Researcher: The target is tetratricopeptide repeat protein 9C: MAEQTGAVDQCLLQASSFKSQGNKCYTEHRMRQAVSLYHKALLQLRSLDASLYSPLPGVGPTAVKLNSQQAEELKTLQADCYNNLAACLLQSQPPRYQRVYECSLQVLSLQPENVKALYRAGVSSYHLKDYTNAHHYLSQAASRAPKDGNIKRYVQLTDTALSTFREEEKQRYQGMFG

The starting minibinder is: SEFERQMAGYFAFLEENGGIDPSFRDRLAAIRRASPTDSPEQTLAKLADLKKDIMRQAERVINELALAQ

Folding the sequences together gives this model.
């Protein structure tokens, strides 16, 4: 029990260290290294919440037991790393919208009302031309931060794109039967 | 154990990021089949070799994810 608790805390500390190093690289505009460090943090953290499968015959699955503080720290570190990854990927040239979307969904699985993740899921969906999905996430972001100018702008862009998309679809179907 | 925790984490990470070499599961199965007749030291050596190769793949996948930036 005590030895397992100490190993969990060391794993959390190592992941926090990788995240901090990634943040430093991010502020220094070294995005490739930042992305690498956030993934190293996530790899460390994955050992704490993976389904345990023993590789040895006769040794049963080993469940990792986390107290409530450790479980909350794990969730926070994971969400922070995925959020930071999404920020890096959005600044790529060109932006990696599919990856931004996937990272944002990981944040939302952990923190369903995280405004940054709702925003980035919406923005990435918009640029992937999935306008109904973009509207779904941007509406939630707008509900939580109604005065945010960036959210308002993307809501307007999405509404315009939805109107245009639906009009084009209507004309295509009318032409199909015409 | 610590080894088992780390291995579960590597497998989960690699499966999620599309990088797990299918031979790793075959090697693990072979180690499991040999374990009752192998000494504990032989089993641990085989597991250490497998872990080293899995760690190398994880590092390659992380580098690829970063380079795709």

Modeller: All structures and binding effects here come from computational prediction, not laboratory measurement.

Researcher: What does E15R do in the binder's first helix?

Modeller: Predicted binding is essentially unchanged. Glu15 has no consistent contact, while arginine reaches the target's Tyr53. Binder Ala8 and Phe11 also pick up contacts, and binder Gln69 loses one with target Arg32. None of this adds up to an advantage, so the starting design remains the template for further swaps.

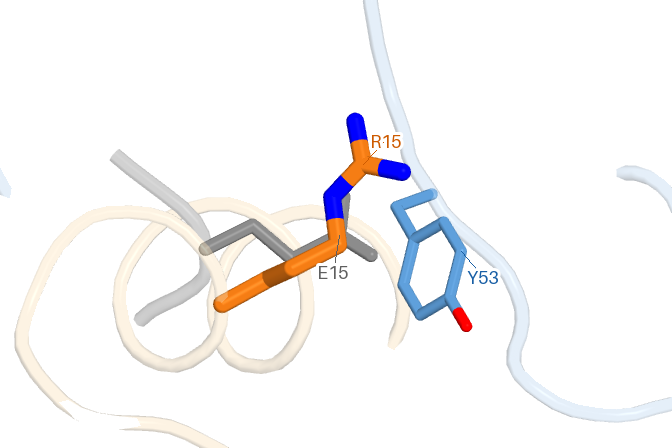
E15R beside target Tyr53, with the old side chain gray, the new one orange and target residues blue, as in all close-ups. These views use one predicted model apiece and draw its polar contacts as dashes; the description keeps to bonds found in a majority of the models.

Researcher: What about E2Q in the first helix with L65M in the third?

Modeller: This mutant is expected to be a weaker binder. Gln2 rests against target Ala7, which glutamate only grazes, and Met65 lies on target His39 just as leucine does. A salt bridge even appears between binder Glu59 and target Lys40. These contacts do not explain the decline, and neither swap is kept.

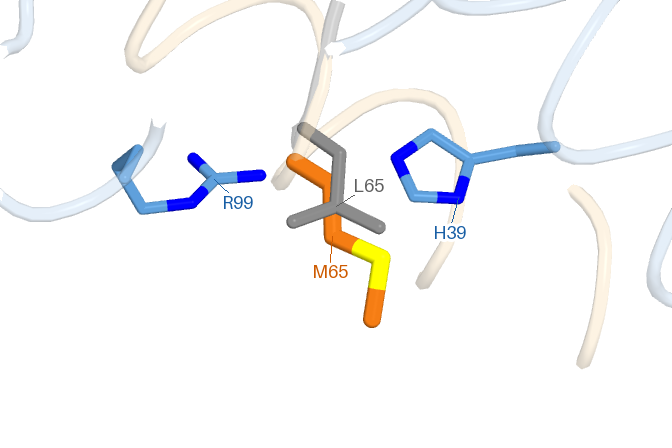
L65M with target His39 and Arg99.

Researcher: And R5L with E16N, both in the first helix?

Modeller: Predicted binding is much weaker, with no reliable placement of the binder. In the template, Arg5 hydrogen-bonds to target Ser47 and leans on target Val64, while Glu16 forms a salt bridge with target Arg46. Leucine's side chain cannot hydrogen-bond, and asparagine is shorter than glutamate and uncharged. Either loss could be responsible.

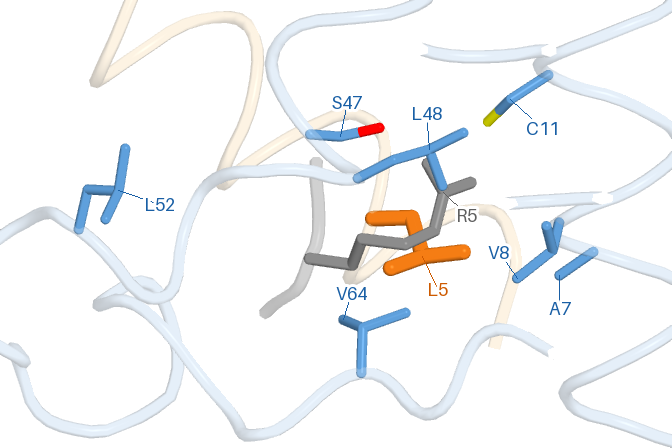
R5L among target residues including Ser47, Leu48 and Val64.

Researcher: How does A66I fare, near the end of the third helix?

Modeller: It gives weaker predicted binding. Ala66 sits against target Ser36, but with isoleucine the binder shifts and this position merely brushes target Arg96. Despite new contacts along the first helix, binder Ile62 leaves target Lys40 and binder Leu65 leaves target His39. The branched side chain may be too bulky for the original arrangement.

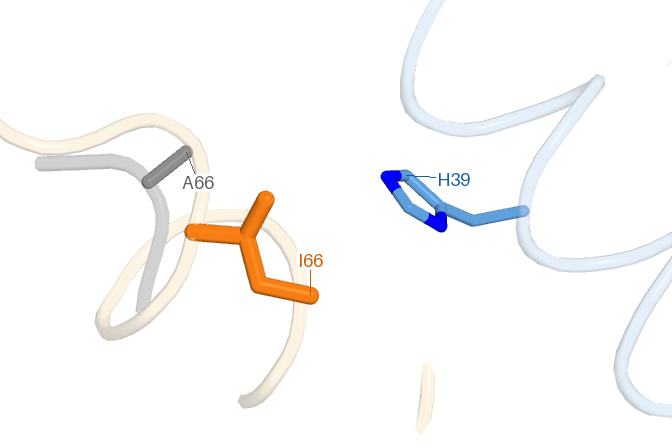
A66I near target His39, with the old binder superimposed on the new pose.

Researcher: What happens with E16K in the first helix?

Modeller: The mutant is expected to be a far weaker binder. The salt bridge from Glu16 to target Arg46 gives way to two positive charges close together. Replacing attraction with repulsion is the likely cause.

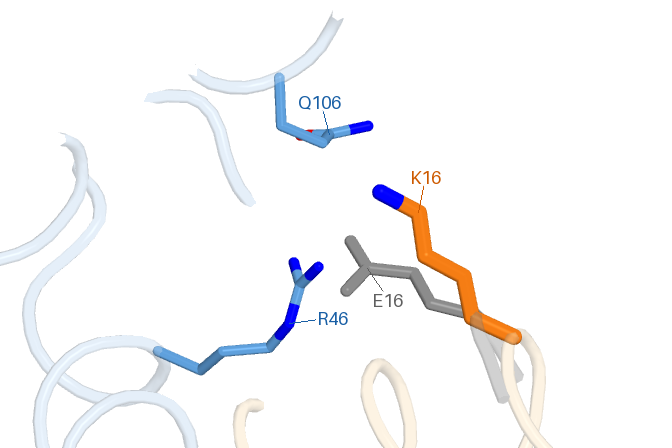
E16K with target Arg46 and Gln106.

Researcher: And I54A in the third helix?

Modeller: Predicted binding is stronger, and this mutant becomes the template. Neither isoleucine nor alanine makes lasting contact with the target, so the effect is probably indirect. Binder Ala58, one turn along, now meets target Leu43, while binder Gln69 loses a hydrogen bond to target Ser92. The smaller side chain may let the helix settle differently.

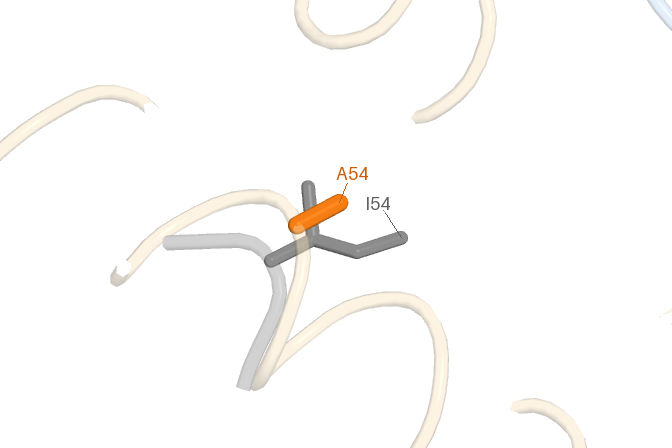
I54A, with no target residue close enough to be drawn.

Researcher: What does E16K do on this template?

Modeller: Here too, predicted binding is much weaker. Glu16 now has hydrogen bonds to target Tyr82 and Gln106 as well as its salt bridge to Arg46. Lysine lies against Tyr82 and Gln106 but makes none of those bonds. Extra packing elsewhere does not compensate, which suggests this site needs a hydrogen-bond acceptor.

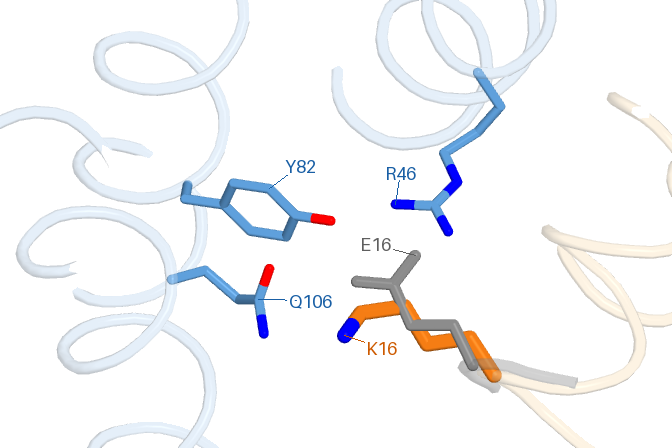
E16K with target Arg46, Tyr82 and Gln106.

Researcher: What about E2K in the first helix and I62Y in the third?

Modeller: The pair is expected to make a much weaker binder, and its position on the target is uncertain. Glu2 hardly reaches target Ala7, whereas Ile62 nestles among target Ser36, His39 and Lys40. A tyrosine ring could crowd that spot, though the charge reversal at position 2 may also contribute.

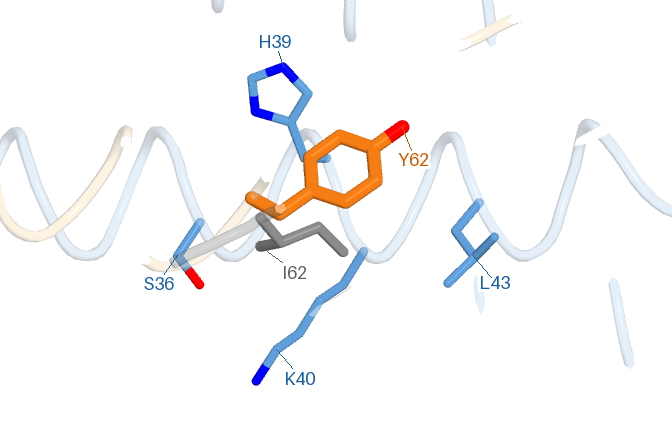
I62Y superimposed on the template's pose, with target Ser36, His39, Lys40 and Leu43.

Researcher: And E16Q in the first helix with L67A in the third?

Modeller: This mutant is expected to be a stronger binder, and both swaps enter the template. Gln16 gives up the salt bridge and the bond to target Gln106, but hydrogen-bonds to target Arg46 and Tyr82. Glutamine retains glutamate's length and an accepting oxygen, so a negative charge appears dispensable. Position 67 only skims target Arg32, whether leucine or alanine. The gain cannot be assigned to either swap alone.

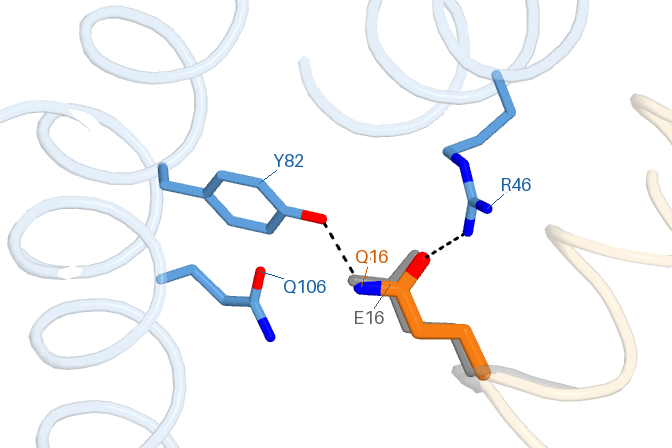
E16Q with target Arg46, Tyr82 and Gln106.

Researcher: How does A8L do in the first helix?

Modeller: Predicted binding is weaker, so alanine stays. Ala8 fits against Leu52 in a target loop. Leucine instead contacts target Tyr53 and Pro61, while binder Ala12 takes up contact with Leu52. A small side chain may let this loop lie more comfortably against the helix.

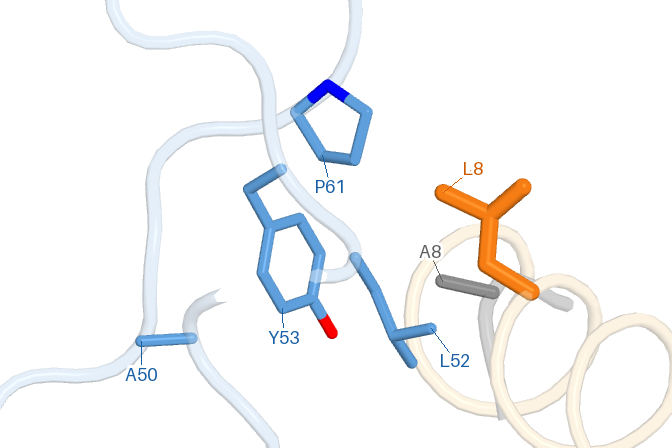
A8L with target Ala50, Leu52, Tyr53 and Pro61.

Researcher: What about F3L in the first helix and L28Y in the second?

Modeller: Together they give stronger predicted binding, and both are carried forward. Position 3 has no persistent target contact with either side chain. Leu28 touches target Val59, whereas Tyr28 lies against target Leu52. A broad aromatic ring plausibly covers that hydrophobic loop residue well, but F3L could also be helping indirectly.

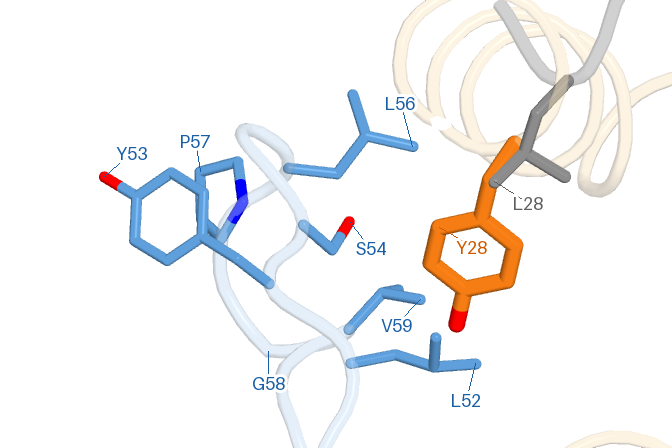
L28Y beside the target loop containing Leu52, Tyr53, Leu56 and Val59.

Researcher: And G9V in the first helix with R33L in the second?

Modeller: Predicted binding becomes far weaker. Gly9 lies just within reach of target Leu43, Arg46, Ser47 and Ala50. Valine presses on Arg46 and Ser47, the binder moves, and the hydrogen bonds from binder Arg5 to target Ser47 and binder Gln16 to target Tyr82 disappear. Leu33 also loses arginine's faint contact with target Pro55 and Leu56. Crowding at position 9 is plausible, although the two swaps are not separated.

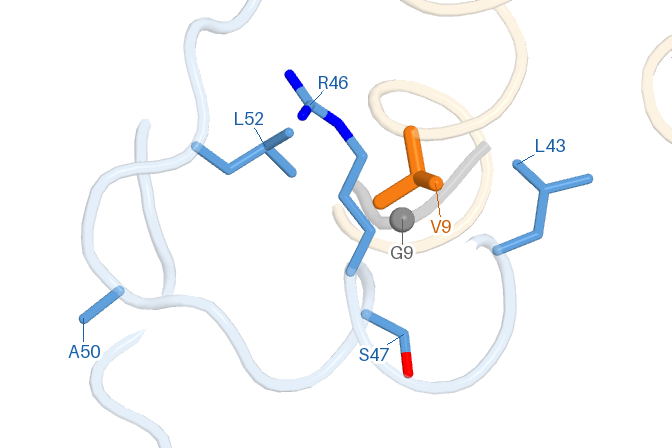
G9V with target Leu43, Arg46, Ser47, Ala50 and Leu52.

Researcher: What do E2F and A66I do, at opposite ends of the binder?

Modeller: They are expected to make it a much weaker binder. Phe2 goes from glutamate's glancing contact to covering target Ala7, Val8, Cys11 and Leu48. Ile66 spreads beyond target Ser36 to Arg32, Val35 and His39. But the binder shifts, Arg5 trades its hydrogen bond to target Ser47 for bonds to the target's backbone, and Gln16 loses target Tyr82. The added bulk seems to gain local contact at the expense of the overall fit.

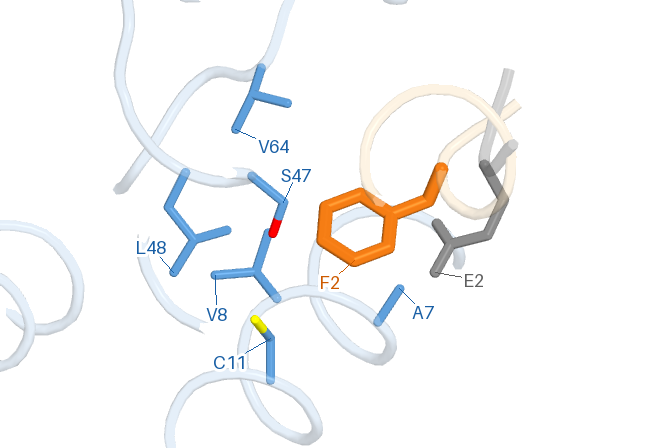
E2F among target residues including Ala7, Val8, Cys11 and Leu48.

Researcher: And G9W on its own?

Modeller: Predicted binding is much weaker, and no dependable binding arrangement emerges. Glycine, with no side chain, lets the first helix pass close to target Arg46, Ser47 and Ala50. There is probably no room for tryptophan, which fits the displacement in the mutant containing Val9.

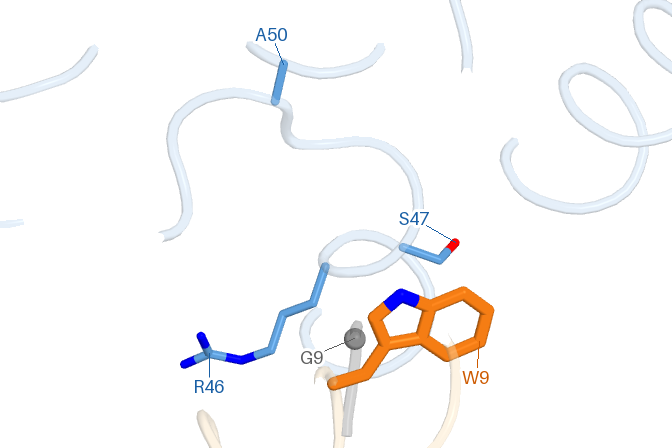
G9W with target Arg46, Ser47 and Ala50.

Researcher: What about R5Q in the first helix with A67L in the third?

Modeller: This mutant is expected to be a far weaker binder. Gln5 keeps arginine's contact with target Val64 but loses both the packing and the hydrogen bond at target Ser47. Leu67, like alanine, scarcely touches target Arg32. Losing arginine's reach looks the likelier cause, though A67L also undoes half of an earlier favorable pair.

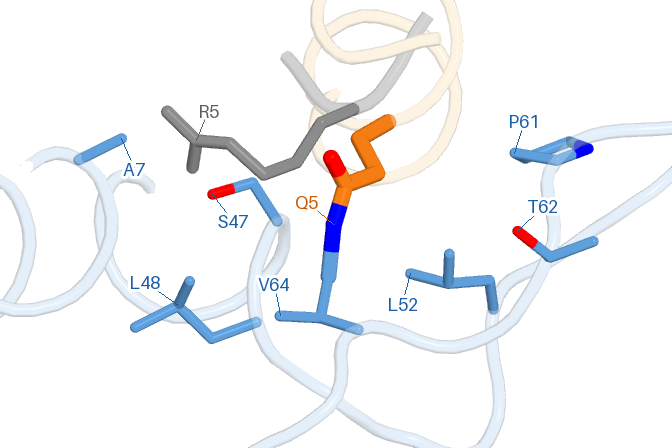
R5Q among target residues including Ser47, Leu48 and Val64.

Researcher: How do F13M in the first helix and A66N in the third fare?

Modeller: Much weaker binding is predicted, without a trustworthy pose. Phe13 lies against target His39 and Leu43, and flexible methionine may not replace its flat ring. Asparagine also puts a larger, polar group where Ala66 meets target Ser36. Either change, or both, could upset the fit.

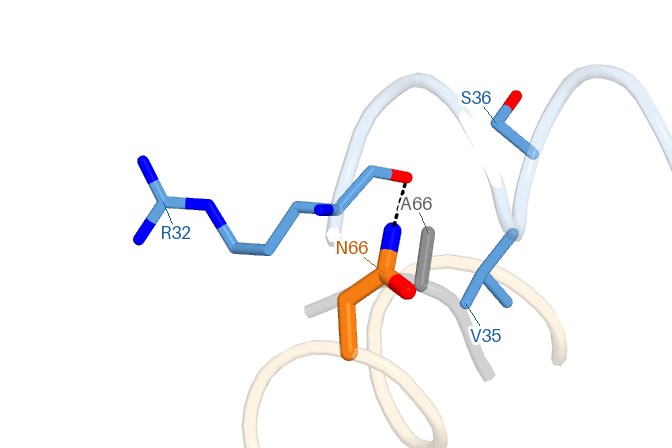
A66N with target Arg32, Val35 and Ser36.

Researcher: And Q16R in the first helix with Y28H in the second?

Modeller: Predicted binding is far weaker. Arg16 hydrogen-bonds to target Gln106, but loses glutamine's bonds to target Arg46 and Tyr82 and brings a positive charge beside Arg46. The smaller, more polar His28 loses tyrosine's contact with target Leu52. Both could matter, and the charge conflict echoes the E16K results.

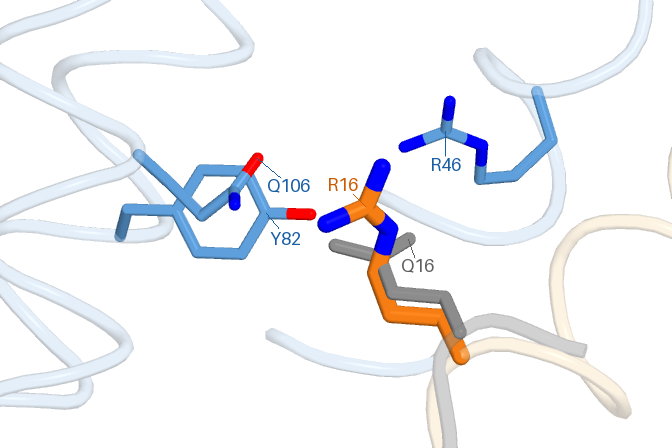
Q16R with target Arg46, Tyr82 and Gln106.

Researcher: Which design comes out best overall?

Modeller: The one carrying F3L, E16Q, L28Y, I54A and L67A. It has a confidently modelled interface and is expected to be a much stronger binder than the starting design.

Its sequence is: SELERQMAGYFAFLEQNGGIDPSFRDRYAAIRRASPTDSPEQTLAKLADLKKDAMRQAERVINELAAAQ

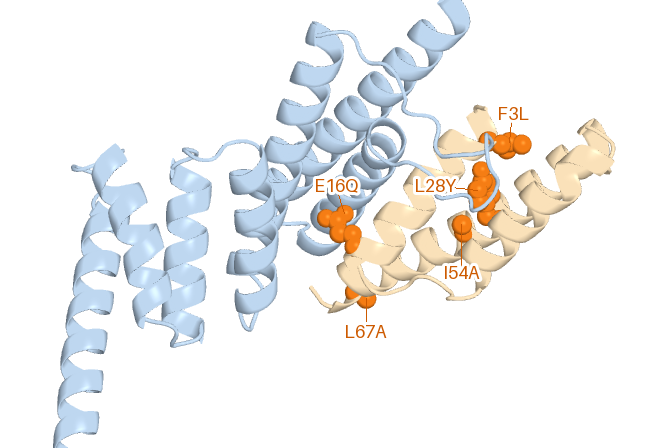
The whole final complex, with the target pale blue, the binder pale orange and side chains that differ from the start as orange spheres.

Researcher: So what does this target want from a binder?

Modeller: On the binder's first helix, the predictions favor arginine at position 5 to reach target Ser47, and a hydrogen-bond acceptor of glutamine or glutamate length at position 16 for target Arg46 and Tyr82. Between these, they favor small residues, Ala8 and Gly9, where the target comes close.

Hydrophobic contact surrounds these anchors. Binder Tyr10, Phe13 and Ala58 cover target Leu43, while binder Phe11 and Tyr28 meet Leu52 in the target loop. On the third helix, binder Ile62, Leu65 and a small Ala66 fit along the target helix bearing Ser36, His39 and Lys40. At the binder's tip, Ala68 hydrogen-bonds to target Arg96, and Gln69 to target Cys88 and Ser92. The evidence for Arg5, Phe13, Tyr28, Ile62 and Leu65 comes from paired swaps, so their individual importance is less certain, and several other contacts are never varied.

The predictions argue against a positive charge at binder position 16 and extra bulk at positions 8, 9 and 66. They favor preserving the overall fit above simply adding contacts, and alanine at position 54 shows that a residue off the interface can matter too.